# Fitting a minibinder to the protease Prp

How does a small helical protein grip a surface that mixes oily side chains with charged and polar ones? It must displace water from the first kind without stranding the second. That is the problem posed by this mostly helical site on Prp, the ribosomal processing cysteine protease from Congzhengia.

Target sequence: MTEICVYRKNKDIVKYSVSGHTGFGPAGEDIVCAAVSALCQAALNGLTDVVGIKAGFEVREGYLACIIPETISEPERRDADILLKTLVLSLKDLEEQYGDYITITELEV

Starting binder: GLIELFRKIVEFARGAFEIAREAESPEEARARLDRLADELAAEDDDDDDDSRVAGEAFEFAVDVISDSVIEEVERRLNQ

The binder meets the site with helices 1 and 3. Each trial mutates the best design so far and is compared with it. All structures and binding outcomes here are computed, with no experiment behind them.

## Trial 1: F6L and R75E

Should we expect F6L with R75E to leave binding intact, or change it?

Prediction: Change it, much for the worse. On helix 1, Phe6 lies against the target's Leu39, Ala42, Ala43, Leu83, Thr86 and Leu87; leucine loses both alanines and Leu83. On helix 3, reversing Arg75's charge removes its salt bridge to target Asp30. Either loss could matter.

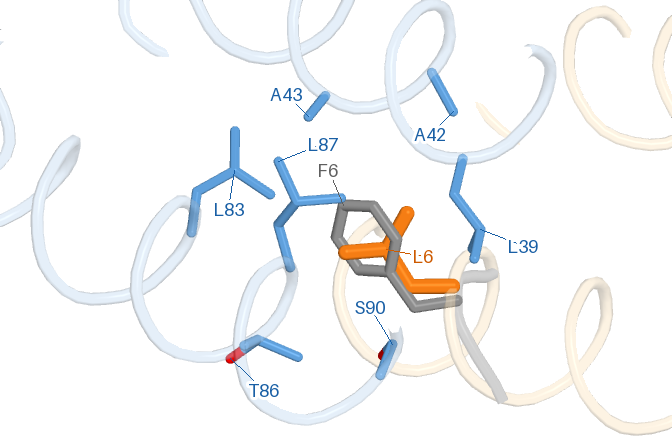
F6L, with the old side chain gray, the new one orange, and target residues including Leu39 and Leu87 blue. Each close-up shows one of several predicted models, with close polar atoms joined by dashes; the text counts only contacts that most of the models share.

## Trial 2: F6W

Suppose we might order F6W. Does it bind better or worse than the best design so far?

Prediction: Worse; binding drops sharply. The variant cannot be placed reliably on the target. Tryptophan may be too bulky for the pocket Phe6 occupies.

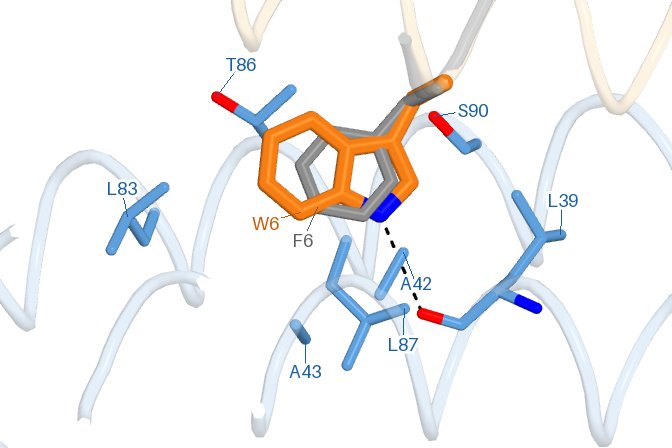
F6W among target Leu39, Ala42 and Thr86.

## Trial 3: L2F and A61M

What is the binding outcome of L2F with A61M?

Prediction: A large reduction. Leu2, on helix 1, touches target Val50 and Leu83, while Ala61, on helix 3, grazes target Ala38. Enlarging both might crowd the interface, but no dependable bound structure emerges to show it.

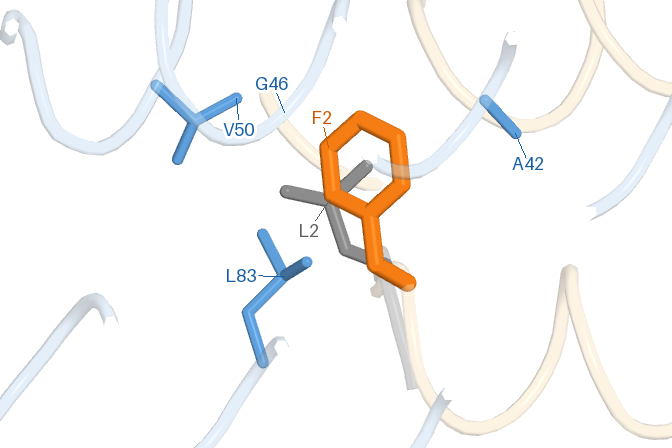
L2F near target Val50 and Leu83.

## Trial 4: F6K and A61R

Will F6K with A61R preserve binding, or alter it?

Prediction: Alter it, greatly for the worse. The binder's placement becomes uncertain. Both mutations bring positive charge to positions facing nonpolar surface, where shedding water is probably costly.

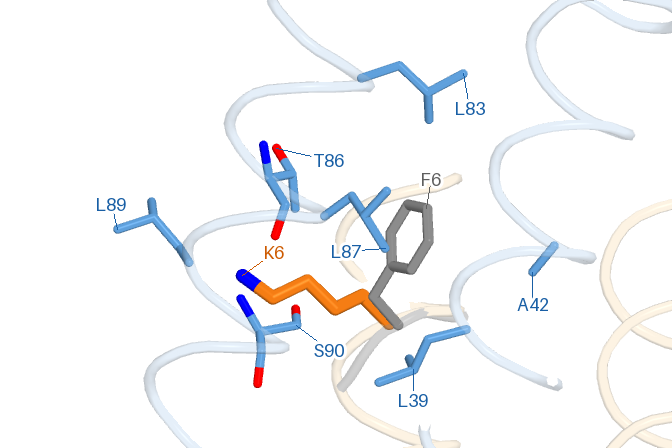
F6K overlaid on the earlier pose, near target Leu39 and Leu87.

## Trial 5: F17R and I65A

Would a variant carrying F17R and I65A bind better or worse?

Prediction: Far worse. Phe17, on helix 1, rests against target Gly28, Val32, Tyr98 and Tyr101; Ile65, on helix 3, covers target Ala34 and Ala35. Both mutations plausibly sacrifice hydrophobic packing, though the new arrangement is unresolved.

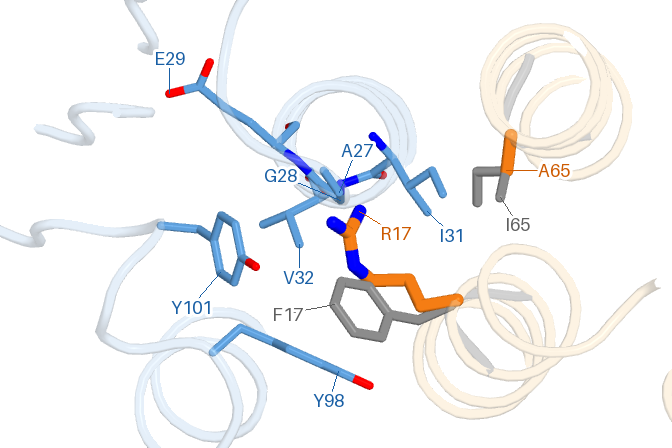
The F17R, I65A variant overlaid on the earlier pose, with target Val32, Tyr98 and Tyr101.

## Trial 6: I65R and V69M

What happens to binding with I65R and V69M?

Prediction: A steep reduction. Arginine puts charge where Ile65 meets the target's alanines, and methionine lengthens the helix 3 side chain facing target Ile31. With no trustworthy complex, the cause stays open.

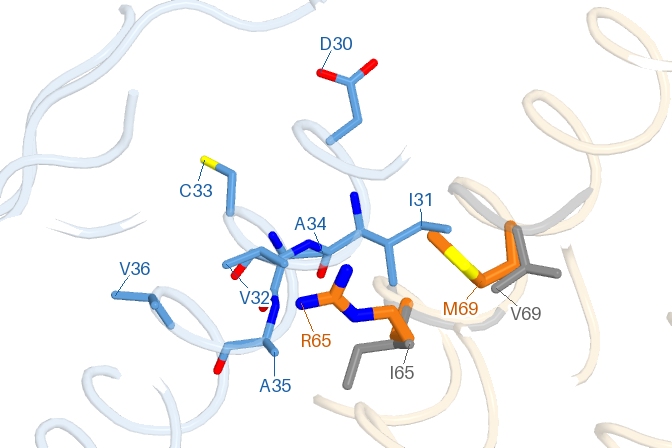
I65R and V69M overlaid on the earlier pose, near target Ile31, Ala34 and Ala35.

## Trial 7: V10N

Should V10N leave binding as it is, or change it?

Prediction: Change it, much for the worse. Val10, on helix 1, contacts target Leu39, Ser90 and Leu94. Asparagine keeps Leu94 and hydrogen-bonds to Ser90's backbone, but loses Leu39. The bond apparently cannot repay putting an amide among leucines.

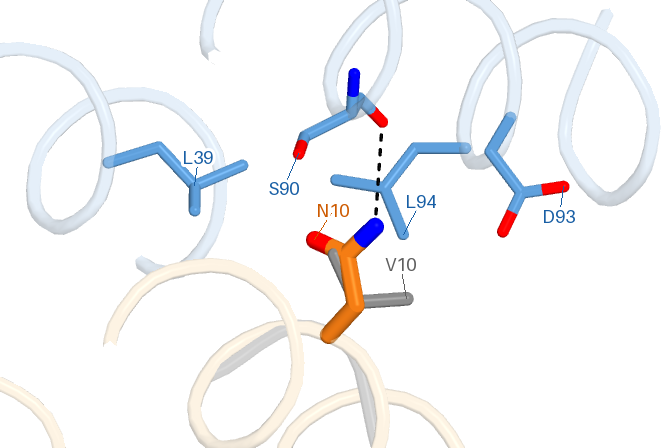
V10N beside target Leu39, Ser90 and Leu94.

## Trial 8: L2F and D50N

If we order L2F with D50N, should we expect better or worse binding?

Prediction: Neither; it is about the same. Phe2 keeps target Val50 and trades Leu83 for Ala42 and Gly46. On helix 3, binder Asn50 touches target Val50 as the aspartate does. This tolerance casts suspicion on A61M in trial 3, without isolating it. We keep the starting design.

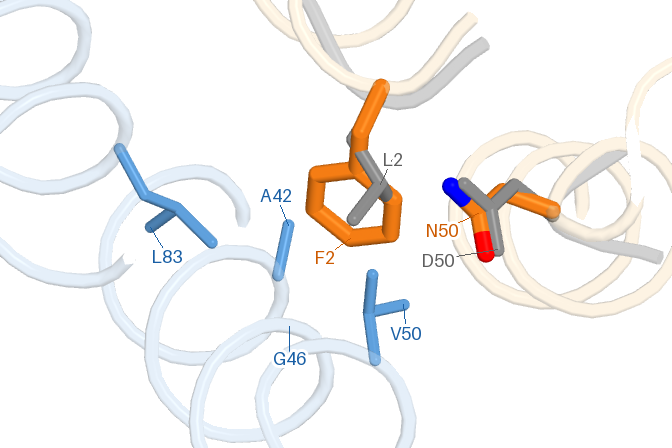
L2F and D50N with target Gly46, Val50 and Leu83.

## Trial 9: R14K

What does R14K do to binding?

Prediction: An improvement. On helix 1, lysine retains arginine's salt bridge to target Asp93, hydrogen bond to Gln97, and packing against Gln97 and Tyr98. These unchanged contacts do not explain the gain. R14K is carried forward.

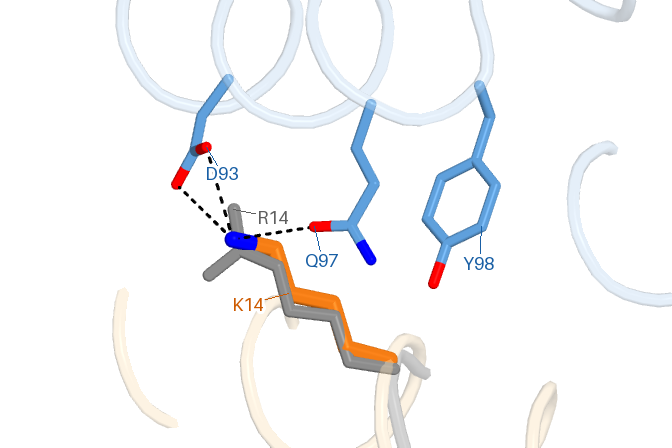
R14K beside target Asp93, Gln97 and Tyr98.

## Trial 10: F6M and A57S

Do F6M and A57S leave binding intact, or change it?

Prediction: Leave it intact. Met6 loses target Ala42 and Leu83 but keeps the pocket's other contacts. On helix 3, Ser57 retains alanine's contact with target Ala42 and adds a hydrogen bond to Asn45; binder Leu2 also reaches target Gly46. Gains may offset losses, and neither mutation is kept here.

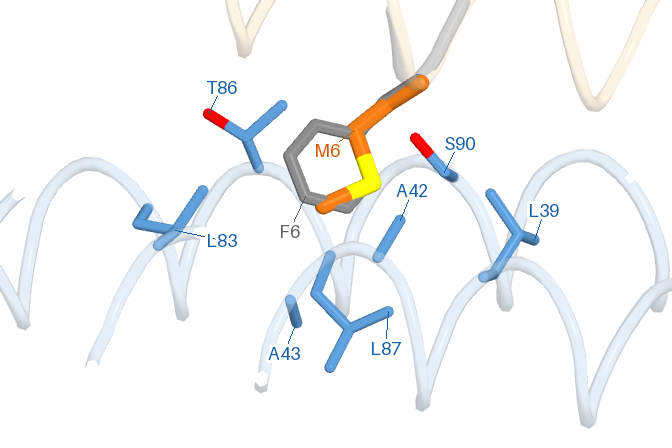
F6M among target Leu39, Ala43 and Leu87.

## Trial 11: A13F

Does A13F bind better or worse than the best design so far?

Prediction: Neither, about the same. Ala13, on helix 1, only brushes target Ala35, whereas phenylalanine meets Ile31, Val32, Ala35, Leu94 and Tyr98. However, binder Val10 and Lys14 lose packing against target Ser90 and Gln97, respectively, perhaps cancelling the benefit. Alanine stays.

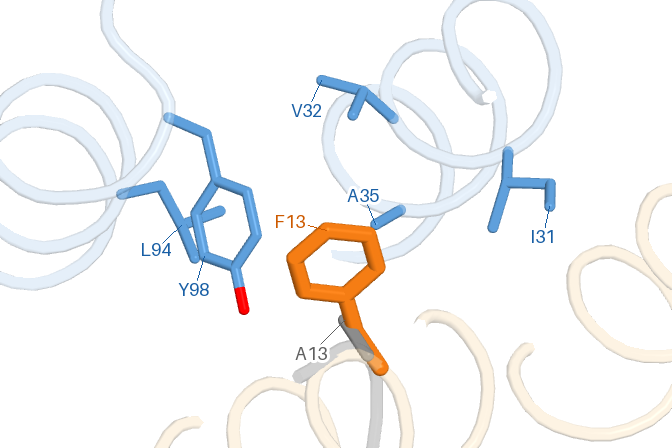
A13F among target Val32, Ala35 and Leu94.

## Trial 12: F17M

What is the binding outcome of F17M?

Prediction: No meaningful shift. Methionine keeps the ring's partners and adds target Ile31, while binder Lys14 loses its hydrogen bond to target Gln97. A flexible hydrophobic chain seems adequate here, but Phe17 stays.

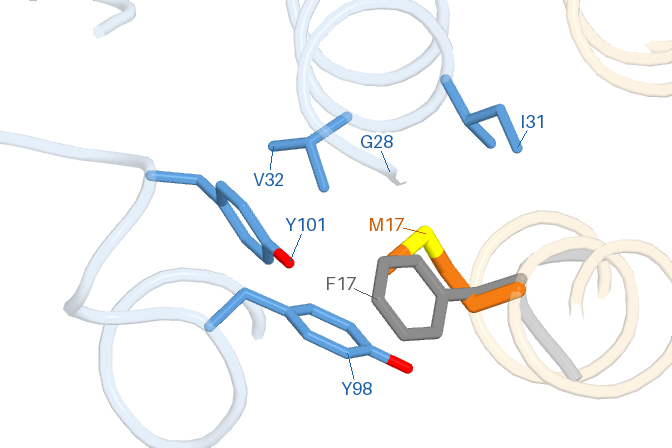
F17M near target Ile31, Tyr98 and Tyr101.

## Trial 13: I65V and R75Y

Should we expect binding to hold or shift with I65V and R75Y?

Prediction: It holds. Val65 still covers target Ala34 and Ala35. Tyr75 gives up the bridge to target Asp30 and scarcely reaches Phe24, suggesting that the bridge is dispensable. Neither mutation is adopted.

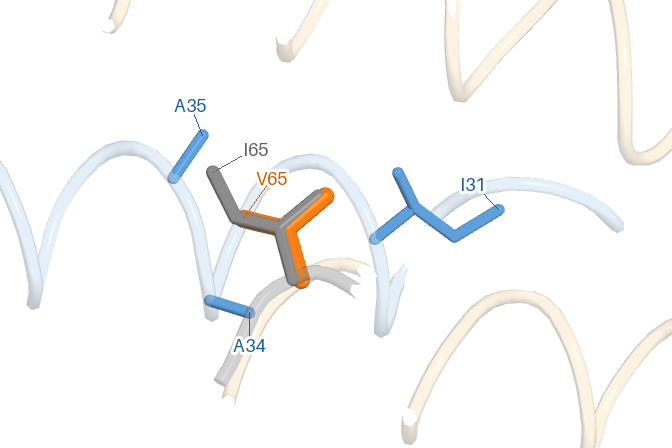
I65V beside target Ile31, Ala34 and Ala35.

## Trial 14: F6Y and E72L

Would ordering F6Y with E72L give us a better or worse binder?

Prediction: Worse, by a wide margin. Tyr6 keeps the pocket contacts and hydrogen-bonds to target Leu83's backbone. On helix 3, Leu72 gains target Asp30 but loses Glu72's hydrogen bond to the backbone of target Gly28. Binder Val53 and Ala57 also lose target Val50 and Ala42, respectively. We cannot divide the blame.

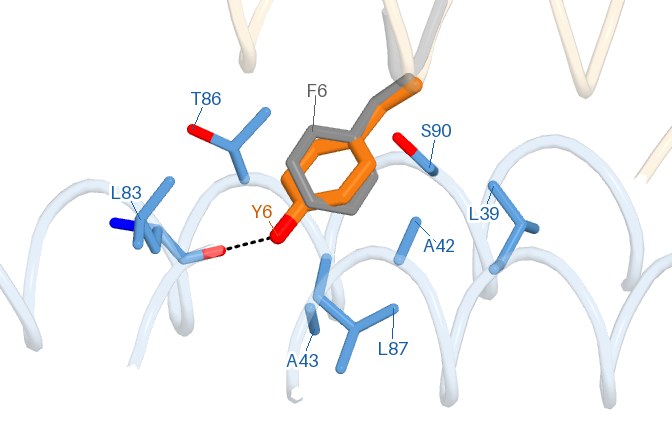
F6Y among target Leu39, Leu83 and Leu87.

## Trial 15: L5Y

How does binding respond to L5Y?

Prediction: A large reduction. Leu5, on helix 1, leans on target Ala42. Tyrosine finds no lasting partner, and binder Lys14 loses its hydrogen bond to target Gln97. The longer, rigid ring probably fits poorly.

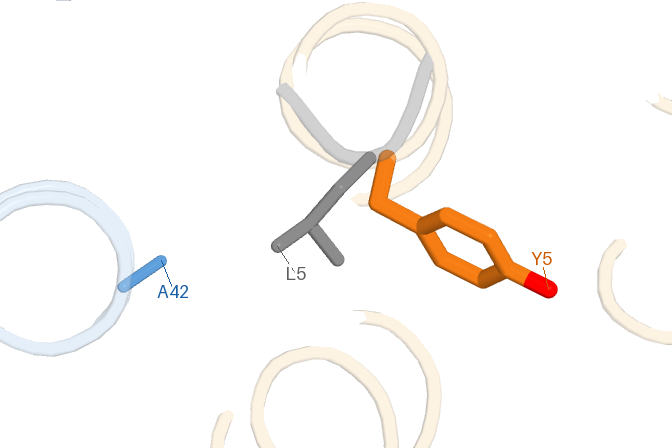
L5Y with target Ala42.

## Trial 16: E72Y

Will E72Y leave binding intact, or change it?

Prediction: Change it, greatly for the worse. Tyrosine still touches target Ala27 and Ile31 but lacks the bond to Gly28. Binder Leu5 and Ala57 lose target Ala42, and binder Val53 loses target Asp49. Glu72's hold on the target's loop may help seat the whole binder.

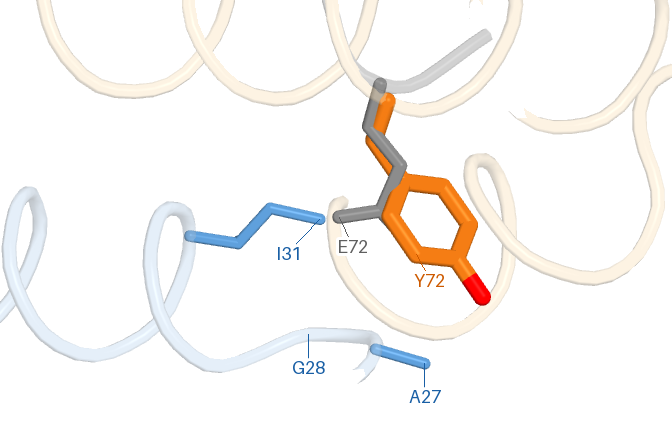
E72Y beside target Ala27, Gly28 and Ile31.

## Trial 17: F6Q and F17Y

Is binding better or worse with F6Q and F17Y?

Prediction: Worse; it falls steeply. Gln6 retains only target Leu39 and Thr86, and binder Leu5, Val53 and Ala57 lose contacts as in trial 16. Tyr17 keeps its packing and adds a hydrogen bond to target Tyr101. Polar glutamine in the oily pocket is the likelier culprit, though it is not tested alone.

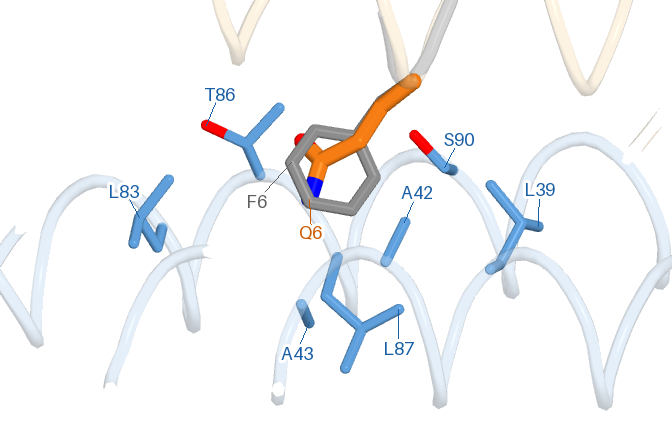
F6Q among target Leu39, Thr86 and Leu87.

## Trial 18: A13I and K14T

What is the outcome of pairing A13I with K14T?

Prediction: A large reduction in binding. Ile13 reaches target Ala35 and Leu94, but short, neutral Thr14 loses the Asp93 bridge and only skims Gln97 and Tyr98. Among other shifts, binder Val10 loses target Leu39, and binder Phe17 trades target Tyr101 for Ile31. Lost charge or disturbed packing could be responsible.

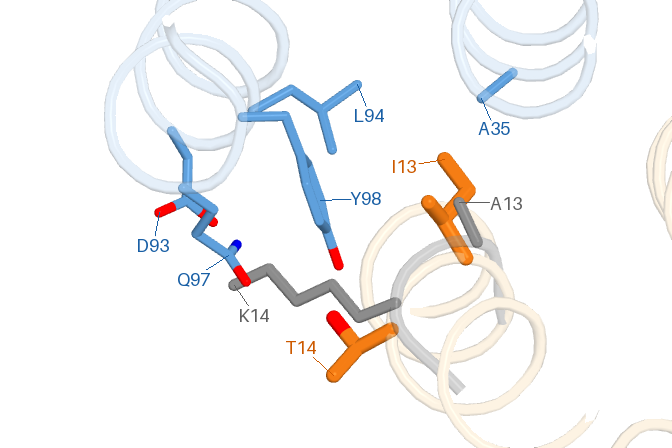
A13I and K14T near target Ala35, Asp93 and Leu94.

## Trial 19: L2M and A57S

Should we expect L2M with A57S to leave binding intact, or change it?

Prediction: Change it, for the better. Met2 keeps target Val50 and Leu83 while adding Gly46. Ser57 again hydrogen-bonds to target Asn45, which binder Val53 now touches too. Methionine's flexible reach and serine's small hydroxyl may both help, but neither is isolated. Both are carried forward.

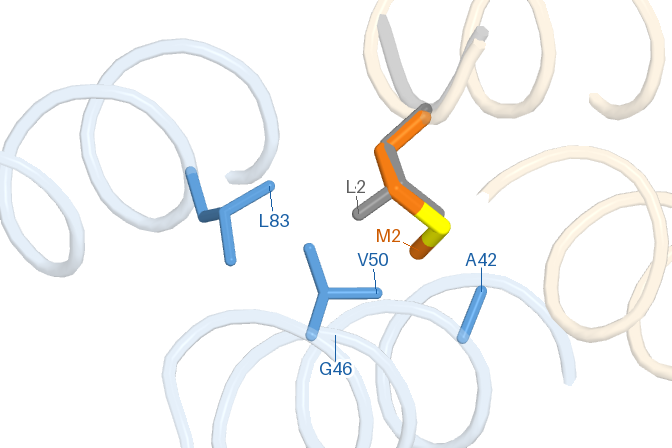
L2M beside target Gly46, Val50 and Leu83.

## The design with L2M, R14K and A57S

The best design overall carries these three mutations. It is predicted to bind far better than the start, with a confidently modelled interface.

Final sequence: GMIELFRKIVEFAKGAFEIAREAESPEEARARLDRLADELAAEDDDDDDDSRVAGESFEFAVDVISDSVIEEVERRLNQ

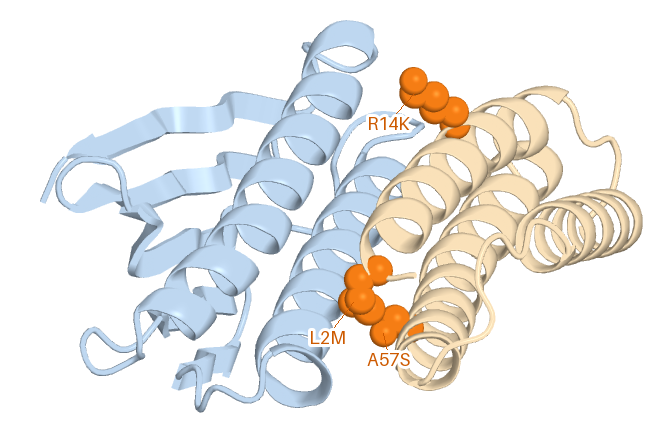
The final complex, target pale blue and binder pale orange, with L2M, R14K and A57S as orange spheres.

## What does this target want?

The predictions favor a closely fitted hydrophobic face on binder helix 1: Phe6 in the pocket around target Leu39 and Leu87, aliphatic Leu5 and Val10 nearby, and phenylalanine or methionine at position 17. On helix 3, isoleucine or valine at 65 suits the target's alanines.

Around that core, they favor precisely placed polar groups: Lys14 facing target Asp93, Glu72 bonding to the backbone of target Gly28, and Ser57, when paired with Met2, reaching target Asn45. Binder Arg75 appears more negotiable.

They argue against tryptophan at binder position 6, tyrosine at 5 or 72, and asparagine at 10. Less directly, paired mutations warn against polar or charged residues at 6, bulk at 61, and arginine at 17 or 65. An added contact seems worth having only when the surrounding ones survive.